# Reading the interface of a minibinder for PhaP

The target is PhaP, a polyhydroxyalkanoic acid inclusion protein from Bacilli.

Target sequence: MAREQVGNGVDLLWDGWLNGFKTLQSLQDDVQKKSLQAFTYQKELLDSTVATLTAIEEETKKATQDWQEKVQTSVKGISGNTQLEQVSTWLNNIQEINDKAQALSWKPSYAVLDLFVQSQNHLESTVKAAIEQQKLEREETLNKIEELTQLLKGVHKDLLVPAGV

Starting binder sequence: SDDDDDLARLLSIVVAKAVAQGIGFQKSIYNMVKSFLLSLIEESDDEDAKPVIEEILEEFDDFVERITSRAVKRVVENPEKVAKKRAQ

In silico complex, binder last:
């Protein structure tokens, strides 16, 4: 009876410590999971940003084309007017220059975003590899700690309860 | 988190600069076109051309307002759309 009560107390002590250690490992897993969620958010924000710029560029091109068509319709409504033909020609030349200049204006912005995407992909791959390696090492260490804990429980009990004396 | 807020703020700056470069680069061209059309309305002796030039100018103002307003709206809405998606 006294020997069983001492053995139960030793078990409770070491099992409590082991459970606390396992809880710490679970908290570390949660931190790593949240770190990976940050990369998901960053990728979503970058993807949305590229989509936003693409939509702005496409809408600007369509609006420019719509206005050019209206100019041509308005000019053709008064056939043979020299001043309107000169205005139309001048506007067409300006619009052609503007279209080429506008296309070049978007390129630096897309280049900056592409660098962010490539950098984030490289960083994410590095962090994922490190997290995976840490998980494998943690699992191996936990298994060894469980084995050592069982051994130490046995030694602890033997030191507190002398055999046959 | 503070790090997520910093990234959203940085990308908002990148988007704002991208729009300024993509649309605002043309501000001087838009001002020149408008000034030219206004000068023609005031100085032209061609009474048949003036109403057509006025129509072209009005359509130009509508065009510029439309692309500017939609670009601003999309820039403002971008971080909000991502934040809503993340909260879900």
């Amino acid at each position: 009876m006294a020997r069983e009560q001492v053995g139960n107390g030793v078990d409770l002590l070491w099992d409590g410590w082991l459970n606390g250690f396992k809880t710490l490992q679970s908290l570390q897993d949660d931190v790593q999971k949240k770190s990976l969620q940050a990369f998901t958010y960053q990728k979503e924000l970058l993807d949305s940003t590229v989509a936003t710029l693409t939509a702005i560029e496409e809408e600007t091109k369509k609006a420019t084309q719509d206005w050019q068509e209206k100019v041509q319709t308005s000019v053709k409504g008064i056939s043979g007017n020299t001043q309107l033909e000169q205005v139309s020609t001048w506007l067409n030349n300006i619009q052609e220059i503007n279209d080429k200049a506008q296309a070049l204006s978007w390129k630096p912005s897309y280049a900056v975003l592409d660098l962010f995407v490539q950098s984030q992909n490289h960083l994410e791959s590095t962090v994922k590899a490190a997290i995976e390696q840490q998980k494998l090492e943690r699992e191996e260490t936990l298994n060894k700690i469980e084995e050592l804990t069982q051994l130490l429980k046995g030694v602890h009990k033997d030191l507190l309860v002398p055999a046959g004396v | 988190s503070d790090d997520d807020d910093d990234l959203a703020r940085l990308l908002s700056i990148v988007v704002a600069k991208a729009v300024a470069q993509g649309i605002g680069f043309q501000k001087s061209i838009y001002n020149m076109v408008k000034s030219f059309l206004l000068s023609l309305i005031e100085e032209s002796d061609d009474e048949d051309a003036k109403p057509v030039i006025e129509e072209i100018l009005e359509e130009f103002d509508d065009f510029v307002e439309r692309i500017t307003s939609r670009a601003v709206k999309r820039v403002v809405e971008n971080p909000e759309k991502v934040a809503k998606k993340r909260a879900q």

Every structure and effect described here comes from computational prediction, not measurement.

## The binder's second helix

Are the binder substitutions N78H and R86M together predicted to favour or disfavour binding? They do neither, so the starting design remains the incumbent, the best design so far. The binder's Asn78 hydrogen-bonds to the target's Ser48, Thr49 and Thr52, and histidine keeps the bonds to both threonines. Met86 rests on the target's Leu45, whereas arginine lay against Tyr41. These look like even trades.

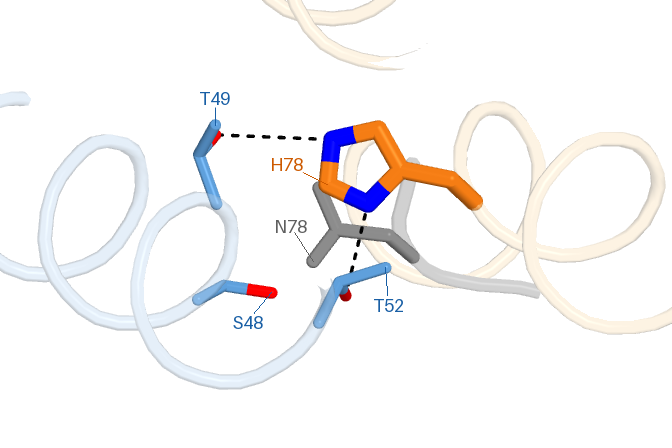
N78H beside the target's Ser48, Thr49 and Thr52, with the old side chain in gray, the new one in orange and target residues in blue. Here and below, any dashes link polar atoms that lie close in one sampled model; the text counts only contacts that most of the models share.

What binding is expected from F60V with N78V, relative to the incumbent? It is likely comparable, and neither substitution is kept. The binder's Val60 still touches the target's Trp67, as phenylalanine did. Val78 gives up all three hydrogen bonds and contacts only the target's Thr52. Unless the two changes offset each other, neither the ring nor those bonds contribute much.

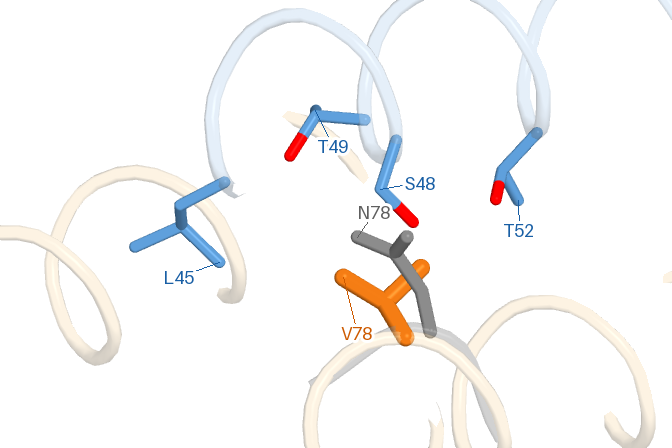
N78V with the target's Leu45, Ser48, Thr49 and Thr52.

Would F60T be considered an affinity-maturing change? Yes, it is predicted to mature affinity, and this candidate becomes the incumbent. Where the binder's Phe60 packed against the target's Trp67, threonine forms a hydrogen bond. Threonine is close to valine in size but carries a hydroxyl, which may suit a tryptophan's polar ring nitrogen. Nearby, the binder's Glu59 gains a hydrogen bond to the target's Ser74, and its Arg66 a salt bridge to the target's Asp66, although a few contacts elsewhere lapse.

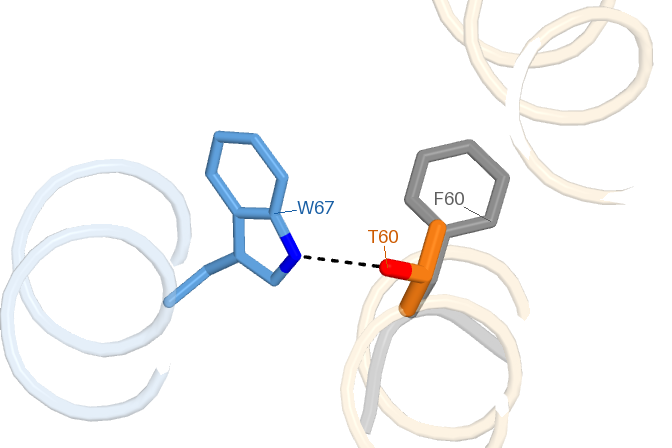
F60T next to the target's Trp67.

Is predicted binding impaired by I56Q with E59L? Yes, it is impaired, and the incumbent stands. The binder's Gln56 still meets the target's Val71, but offers a polar amide where isoleucine offered hydrocarbon. Glu59 lay along the target's Lys70 and bonded to Ser74, while leucine only grazes Trp67 and Lys70. Either mismatch could account for the decline.

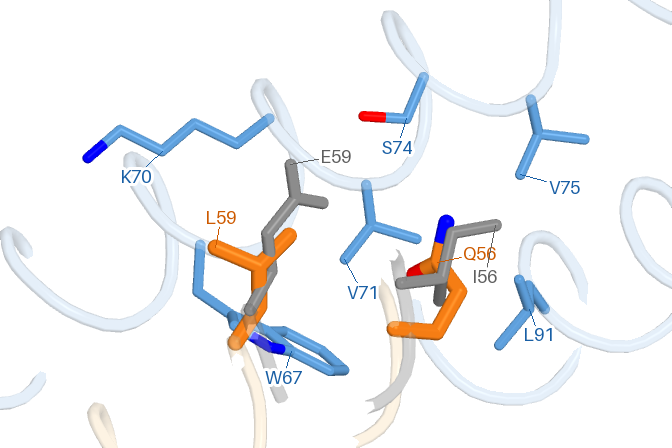
I56Q and E59L among the target's Trp67, Lys70, Val71, Ser74, Val75 and Leu91.

Does V52F favour or disfavour binding in the prediction? It disfavours binding and is dropped. The binder's Val52 nestles among the target's Ser74, Ile78 and Leu84. Phenylalanine keeps Ile78 and reaches Gly77 but loses the other two, suggesting that the ring is too large to sit where valine does.

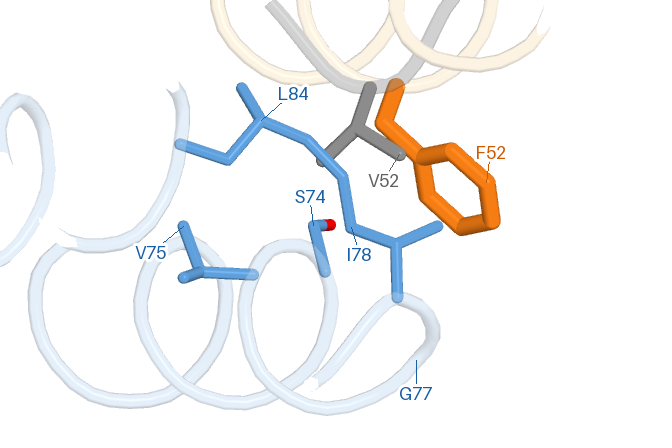
V52F with the target's Ser74, Val75, Gly77, Ile78 and Leu84.

## The first helix, with sites on the second

How is V15N expected to compare with the incumbent? Binding is likely impaired, so valine stays. Both side chains at binder position 15 touch the target's Thr49, and the contacts alone do not explain the result. One possibility is that the amide is partly shielded from water without finding a hydrogen-bond partner.

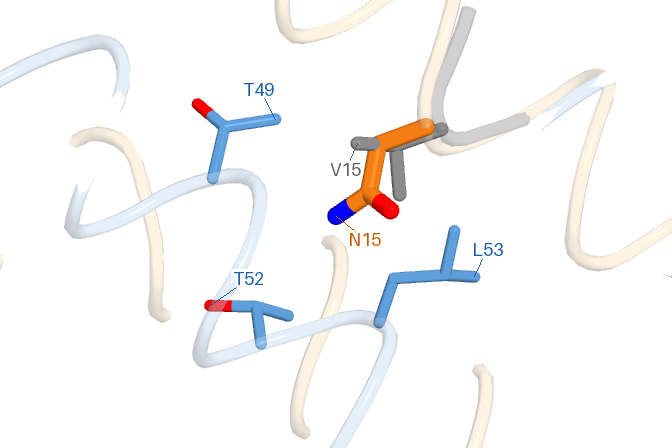
V15N near the target's Thr49, Thr52 and Leu53.

Do G22Y and V33N together mature affinity? Yes, predicted affinity rises, and both pass into the new incumbent. The binder's Gly22 offered only a backbone hydrogen bond to the target's Gln102, whereas tyrosine spreads across Thr60, Gln102 and Trp106, plausibly filling vacant space. Asn33 exchanges valine's packing on the target's Trp90, Leu91 and Ile94 for a hydrogen bond to Trp90. This echoes the pairing of a small polar residue with tryptophan seen at binder position 60, but the two substitutions cannot be credited separately.

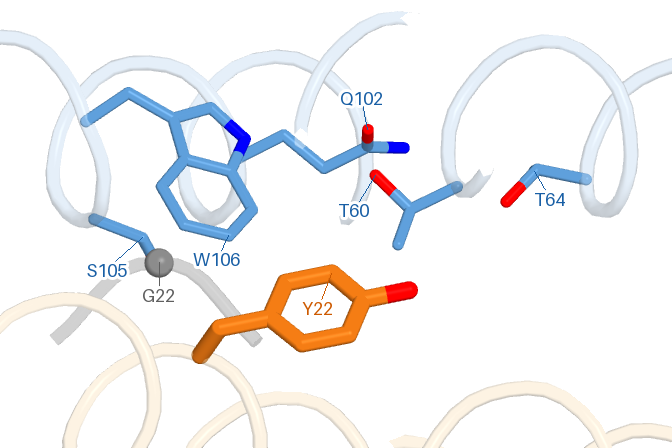
G22Y among the target's Thr60, Thr64, Gln102, Ser105 and Trp106.

Is binding impaired by V52F combined with E80M? Yes, it is predicted to weaken, and the candidate is set aside. The binder's Phe52 touches only the target's Ile78, abandoning valine's contacts with Ser74 and Leu84. Glu80 only brushed the target's Tyr41 and Leu45, and methionine makes no lasting contact. Since V52F was also unfavourable alone, it is the likelier cause.

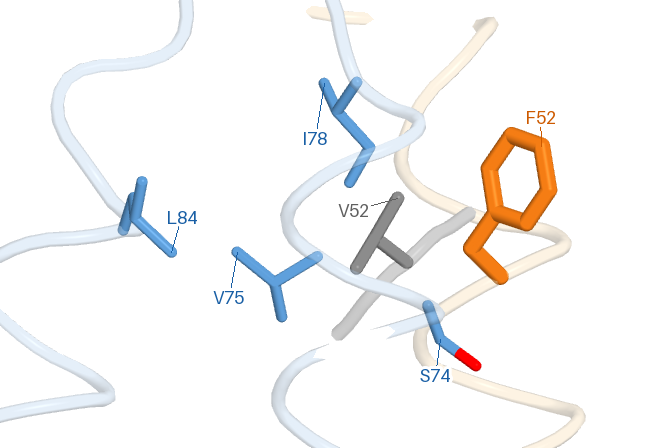
V52F with the target's Ser74, Val75, Ile78 and Leu84.

Do Y22R and F36Q together favour or disfavour predicted binding? They disfavour it strongly, and neither is kept. The binder's Arg22 bonds to the target's Gln102 and still touches Trp106, but loses tyrosine's contact with Thr60. Phe36 covered the target's Gln86, Val87 and Trp90, while glutamine reaches only Trp90. Removing two broad aromatic surfaces probably costs more than a hydrogen bond repays, though each one's share is unknown.

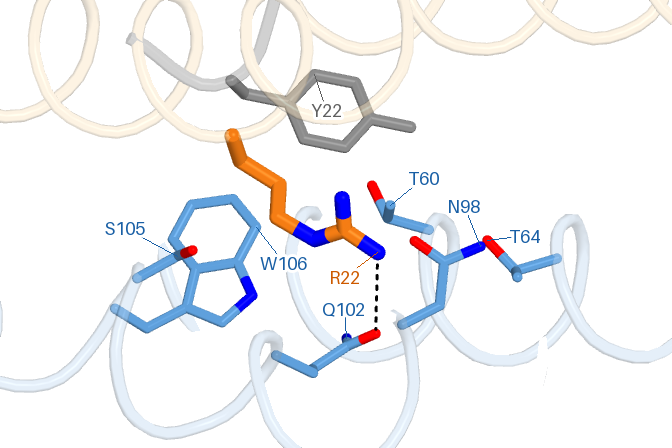
Y22R with the target's Thr60, Thr64, Asn98, Gln102, Ser105 and Trp106.

What outcome is expected from L11K with F63Y? Binding is likely impaired relative to the incumbent, which stays. The binder's Leu11 sits in a largely nonpolar patch formed by the target's Leu45, Leu46, Thr49 and Phe116. Lysine bonds to Ser48 but lets go of Leu46 and Phe116. Tyr63 keeps phenylalanine's contacts with the target's Ala63, Thr64 and Trp67 and adds a hydrogen bond to Thr64. The charge in the nonpolar patch is therefore the more plausible liability.

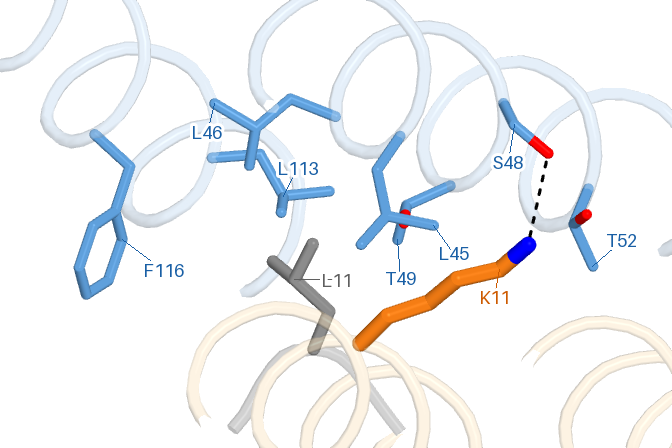
L11K among the target's Leu45, Leu46, Ser48, Thr49, Thr52, Leu113 and Phe116.

Would V19N with P79L count as affinity maturation? No, the pair sharply erodes predicted affinity and is discarded. The binder's Asn19 touches the target's Ile56, as valine did. Pro79 skimmed the target's Ser48, and leucine has no consistent partner. Such small contact changes do not explain so large a drop. An amide against isoleucine may be costly, or replacing proline may alter the binder's shape.

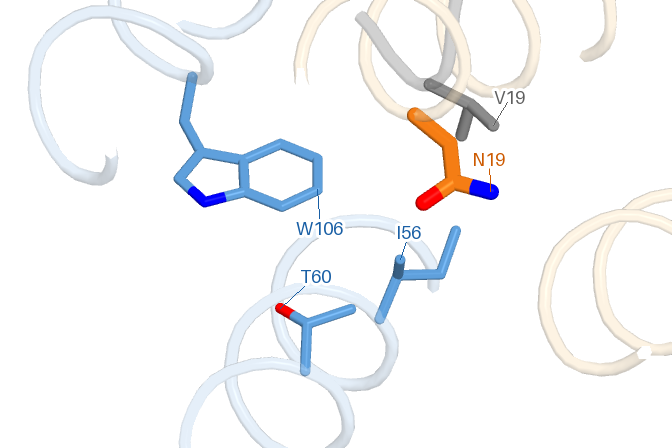
V19N near the target's Ile56, Thr60 and Trp106.

## Around the connecting loop and along the second helix

Is predicted binding impaired by L40F with I53A? No, it is preserved, and the incumbent is unchanged. The binder's Ile53 packed against the target's Gln83 and Val87, and alanine loses both. Phe40 touches those same two residues, though without the backbone hydrogen bond that Leu40 made to Gln83. The larger side chain may cover what the smaller one vacates.

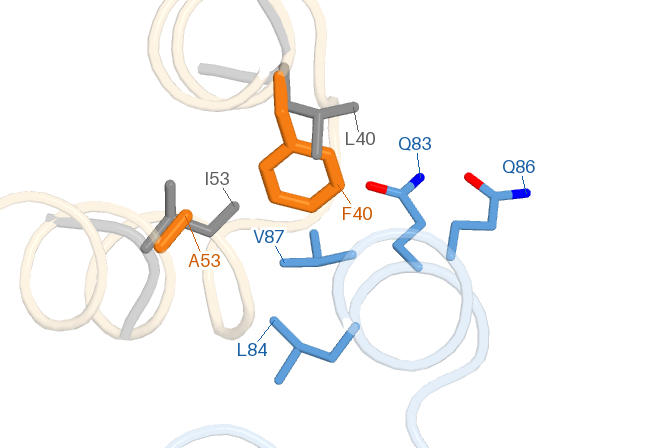
L40F and I53A with the target's Gln83, Leu84, Gln86 and Val87.

Are F63L and R74Y together predicted to favour or disfavour binding? They disfavour it heavily, and the candidate is rejected. No reliable bound arrangement emerges, so its contacts cannot be read. In the incumbent, the binder's Phe63 lies on the target's Ala63, Thr64 and Trp67, while Arg74 touches the target's Ile56 and forms a salt bridge with Glu59. Tyrosine cannot supply that positive charge, which offers one possible explanation.

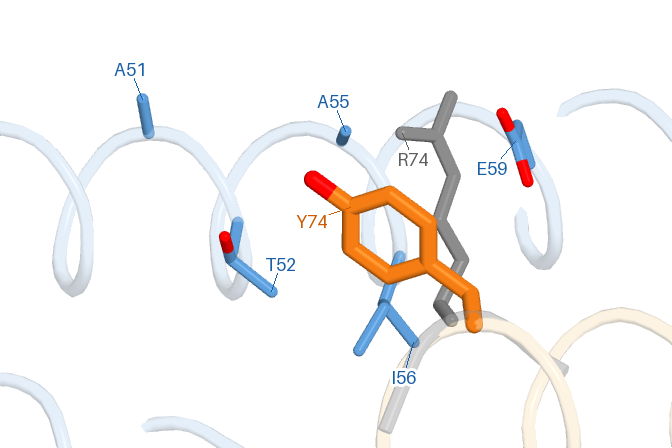
R74Y, laid onto the earlier design's pose, with the target's Ala51, Thr52, Ala55, Ile56 and Glu59.

How is I53F with R70I expected to fare against the incumbent? Binding is likely improved, and the candidate takes over as incumbent. The binder's Phe53 keeps the target's Gln83 and trades Val87 for Ile78, a good nonpolar partner for a ring. Arg70 hardly reached the target's Glu59 and Ala63, whereas isoleucine packs against Glu59, presumably along its hydrocarbon stem. Either substitution, or both, may supply the gain.

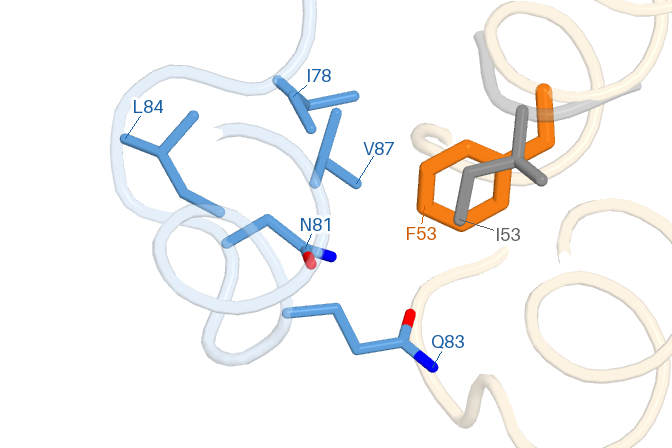
I53F among the target's Ile78, Asn81, Gln83, Leu84 and Val87.

Is F63N an affinity-maturing change? No, predicted affinity stays flat, and phenylalanine is retained. The binder's Asn63 keeps the target's Trp67 but loses Ala63 and Thr64, so the ring appears dispensable in this design. That points tentatively to R74Y as the trouble in the F63L and R74Y pair, although both the replacement and the background differ.

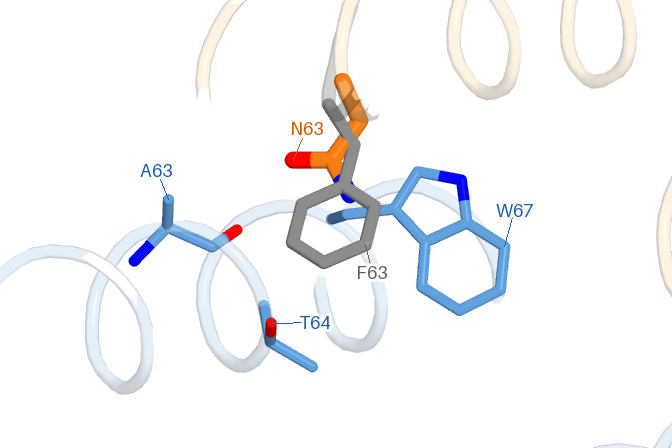
F63N with the target's Ala63, Thr64 and Trp67.

## Near the binder's two ends

Is binding impaired by D2K with N78F? No, it is predicted to hold steady, and neither is adopted. Binder position 2 has no lasting target contact with either charge. Asn78 also has none in this incumbent, while phenylalanine settles on the target's Ser48, Thr49 and Thr52. As with histidine and valine there, different contacts bring no evident benefit.

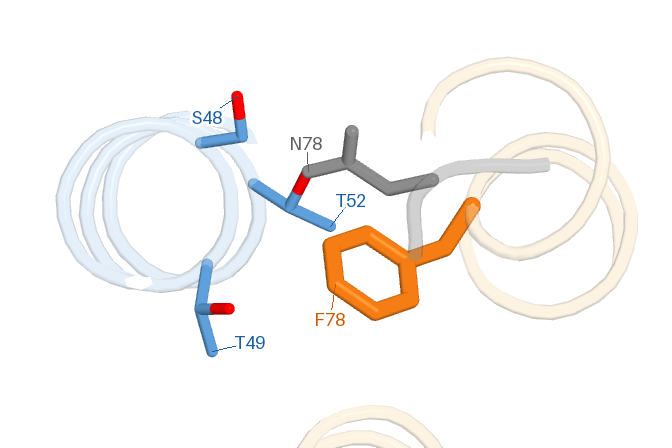
N78F beside the target's Ser48, Thr49 and Thr52.

Does D4L favour or disfavour predicted binding? It does neither, and the incumbent stays. The binder's Asp4 touches the target's Tyr41, and leucine adds Gln42. This site near the tip of the helix may be too exposed for extra nonpolar surface to matter.

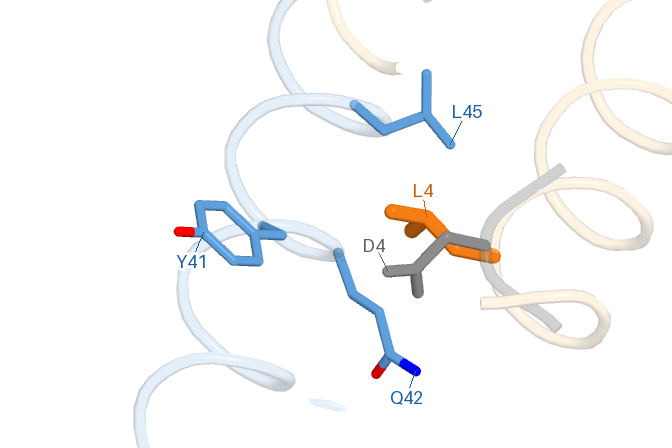
D4L with the target's Tyr41, Gln42 and Leu45.

## The interface as a whole

The best design carries G22Y, V33N, I53F, F60T and R70I. It is predicted to bind far better than the starting design, and its interface is modelled with confidence.

Final binder sequence: SDDDDDLARLLSIVVAKAVAQYIGFQKSIYNMNKSFLLSLIEESDDEDAKPVFEEILEETDDFVERITSIAVKRVVENPEKVAKKRAQ

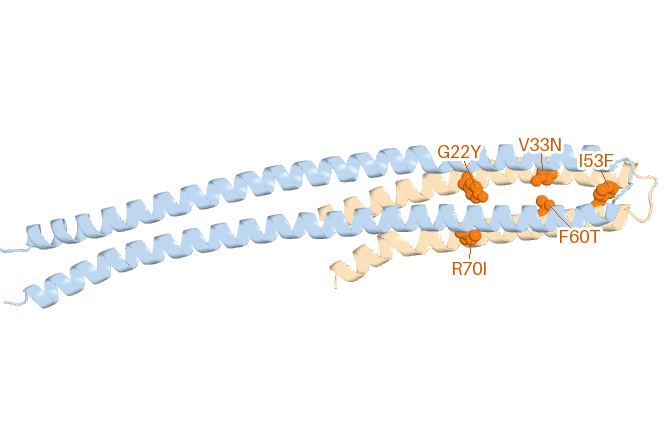
The whole final complex, with the target in pale blue, the binder in pale orange and side chains that differ from the start as orange spheres.

On the binder's first helix, the predictions favour nonpolar residues at positions 11, 15 and 19, with Leu11 against the target's Leu45 and Leu46. They also favour aromatic rings at 22, by the target's Gln102 and Trp106, and at 36, by Val87 and Trp90. Of these five positions, only 15 was tested alone.

The target's Trp67 and Trp90 appear to welcome small hydrogen-bonding partners. The case is clearest for the binder's Thr60, since Asn33 arrived together with Tyr22.

On the second helix, the predictions favour a compact Val52 beside a larger Phe53 at the target's Ile78, and a nonpolar Ile56 against Val71. They keep the binder's Glu59 bonded to the target's Ser74, and its Ile70 and positively charged Arg74 against the target's Glu59. Apart from position 52, these preferences rest on paired substitutions.

Binder positions 2, 4, 78 and 86 seem tolerant, and 63 accepts asparagine. What the predictions argue against is a bulky ring at 52, polar or charged replacements at the nonpolar and aromatic sites of the first helix and at 56, and probably the loss of the salt bridge at 74.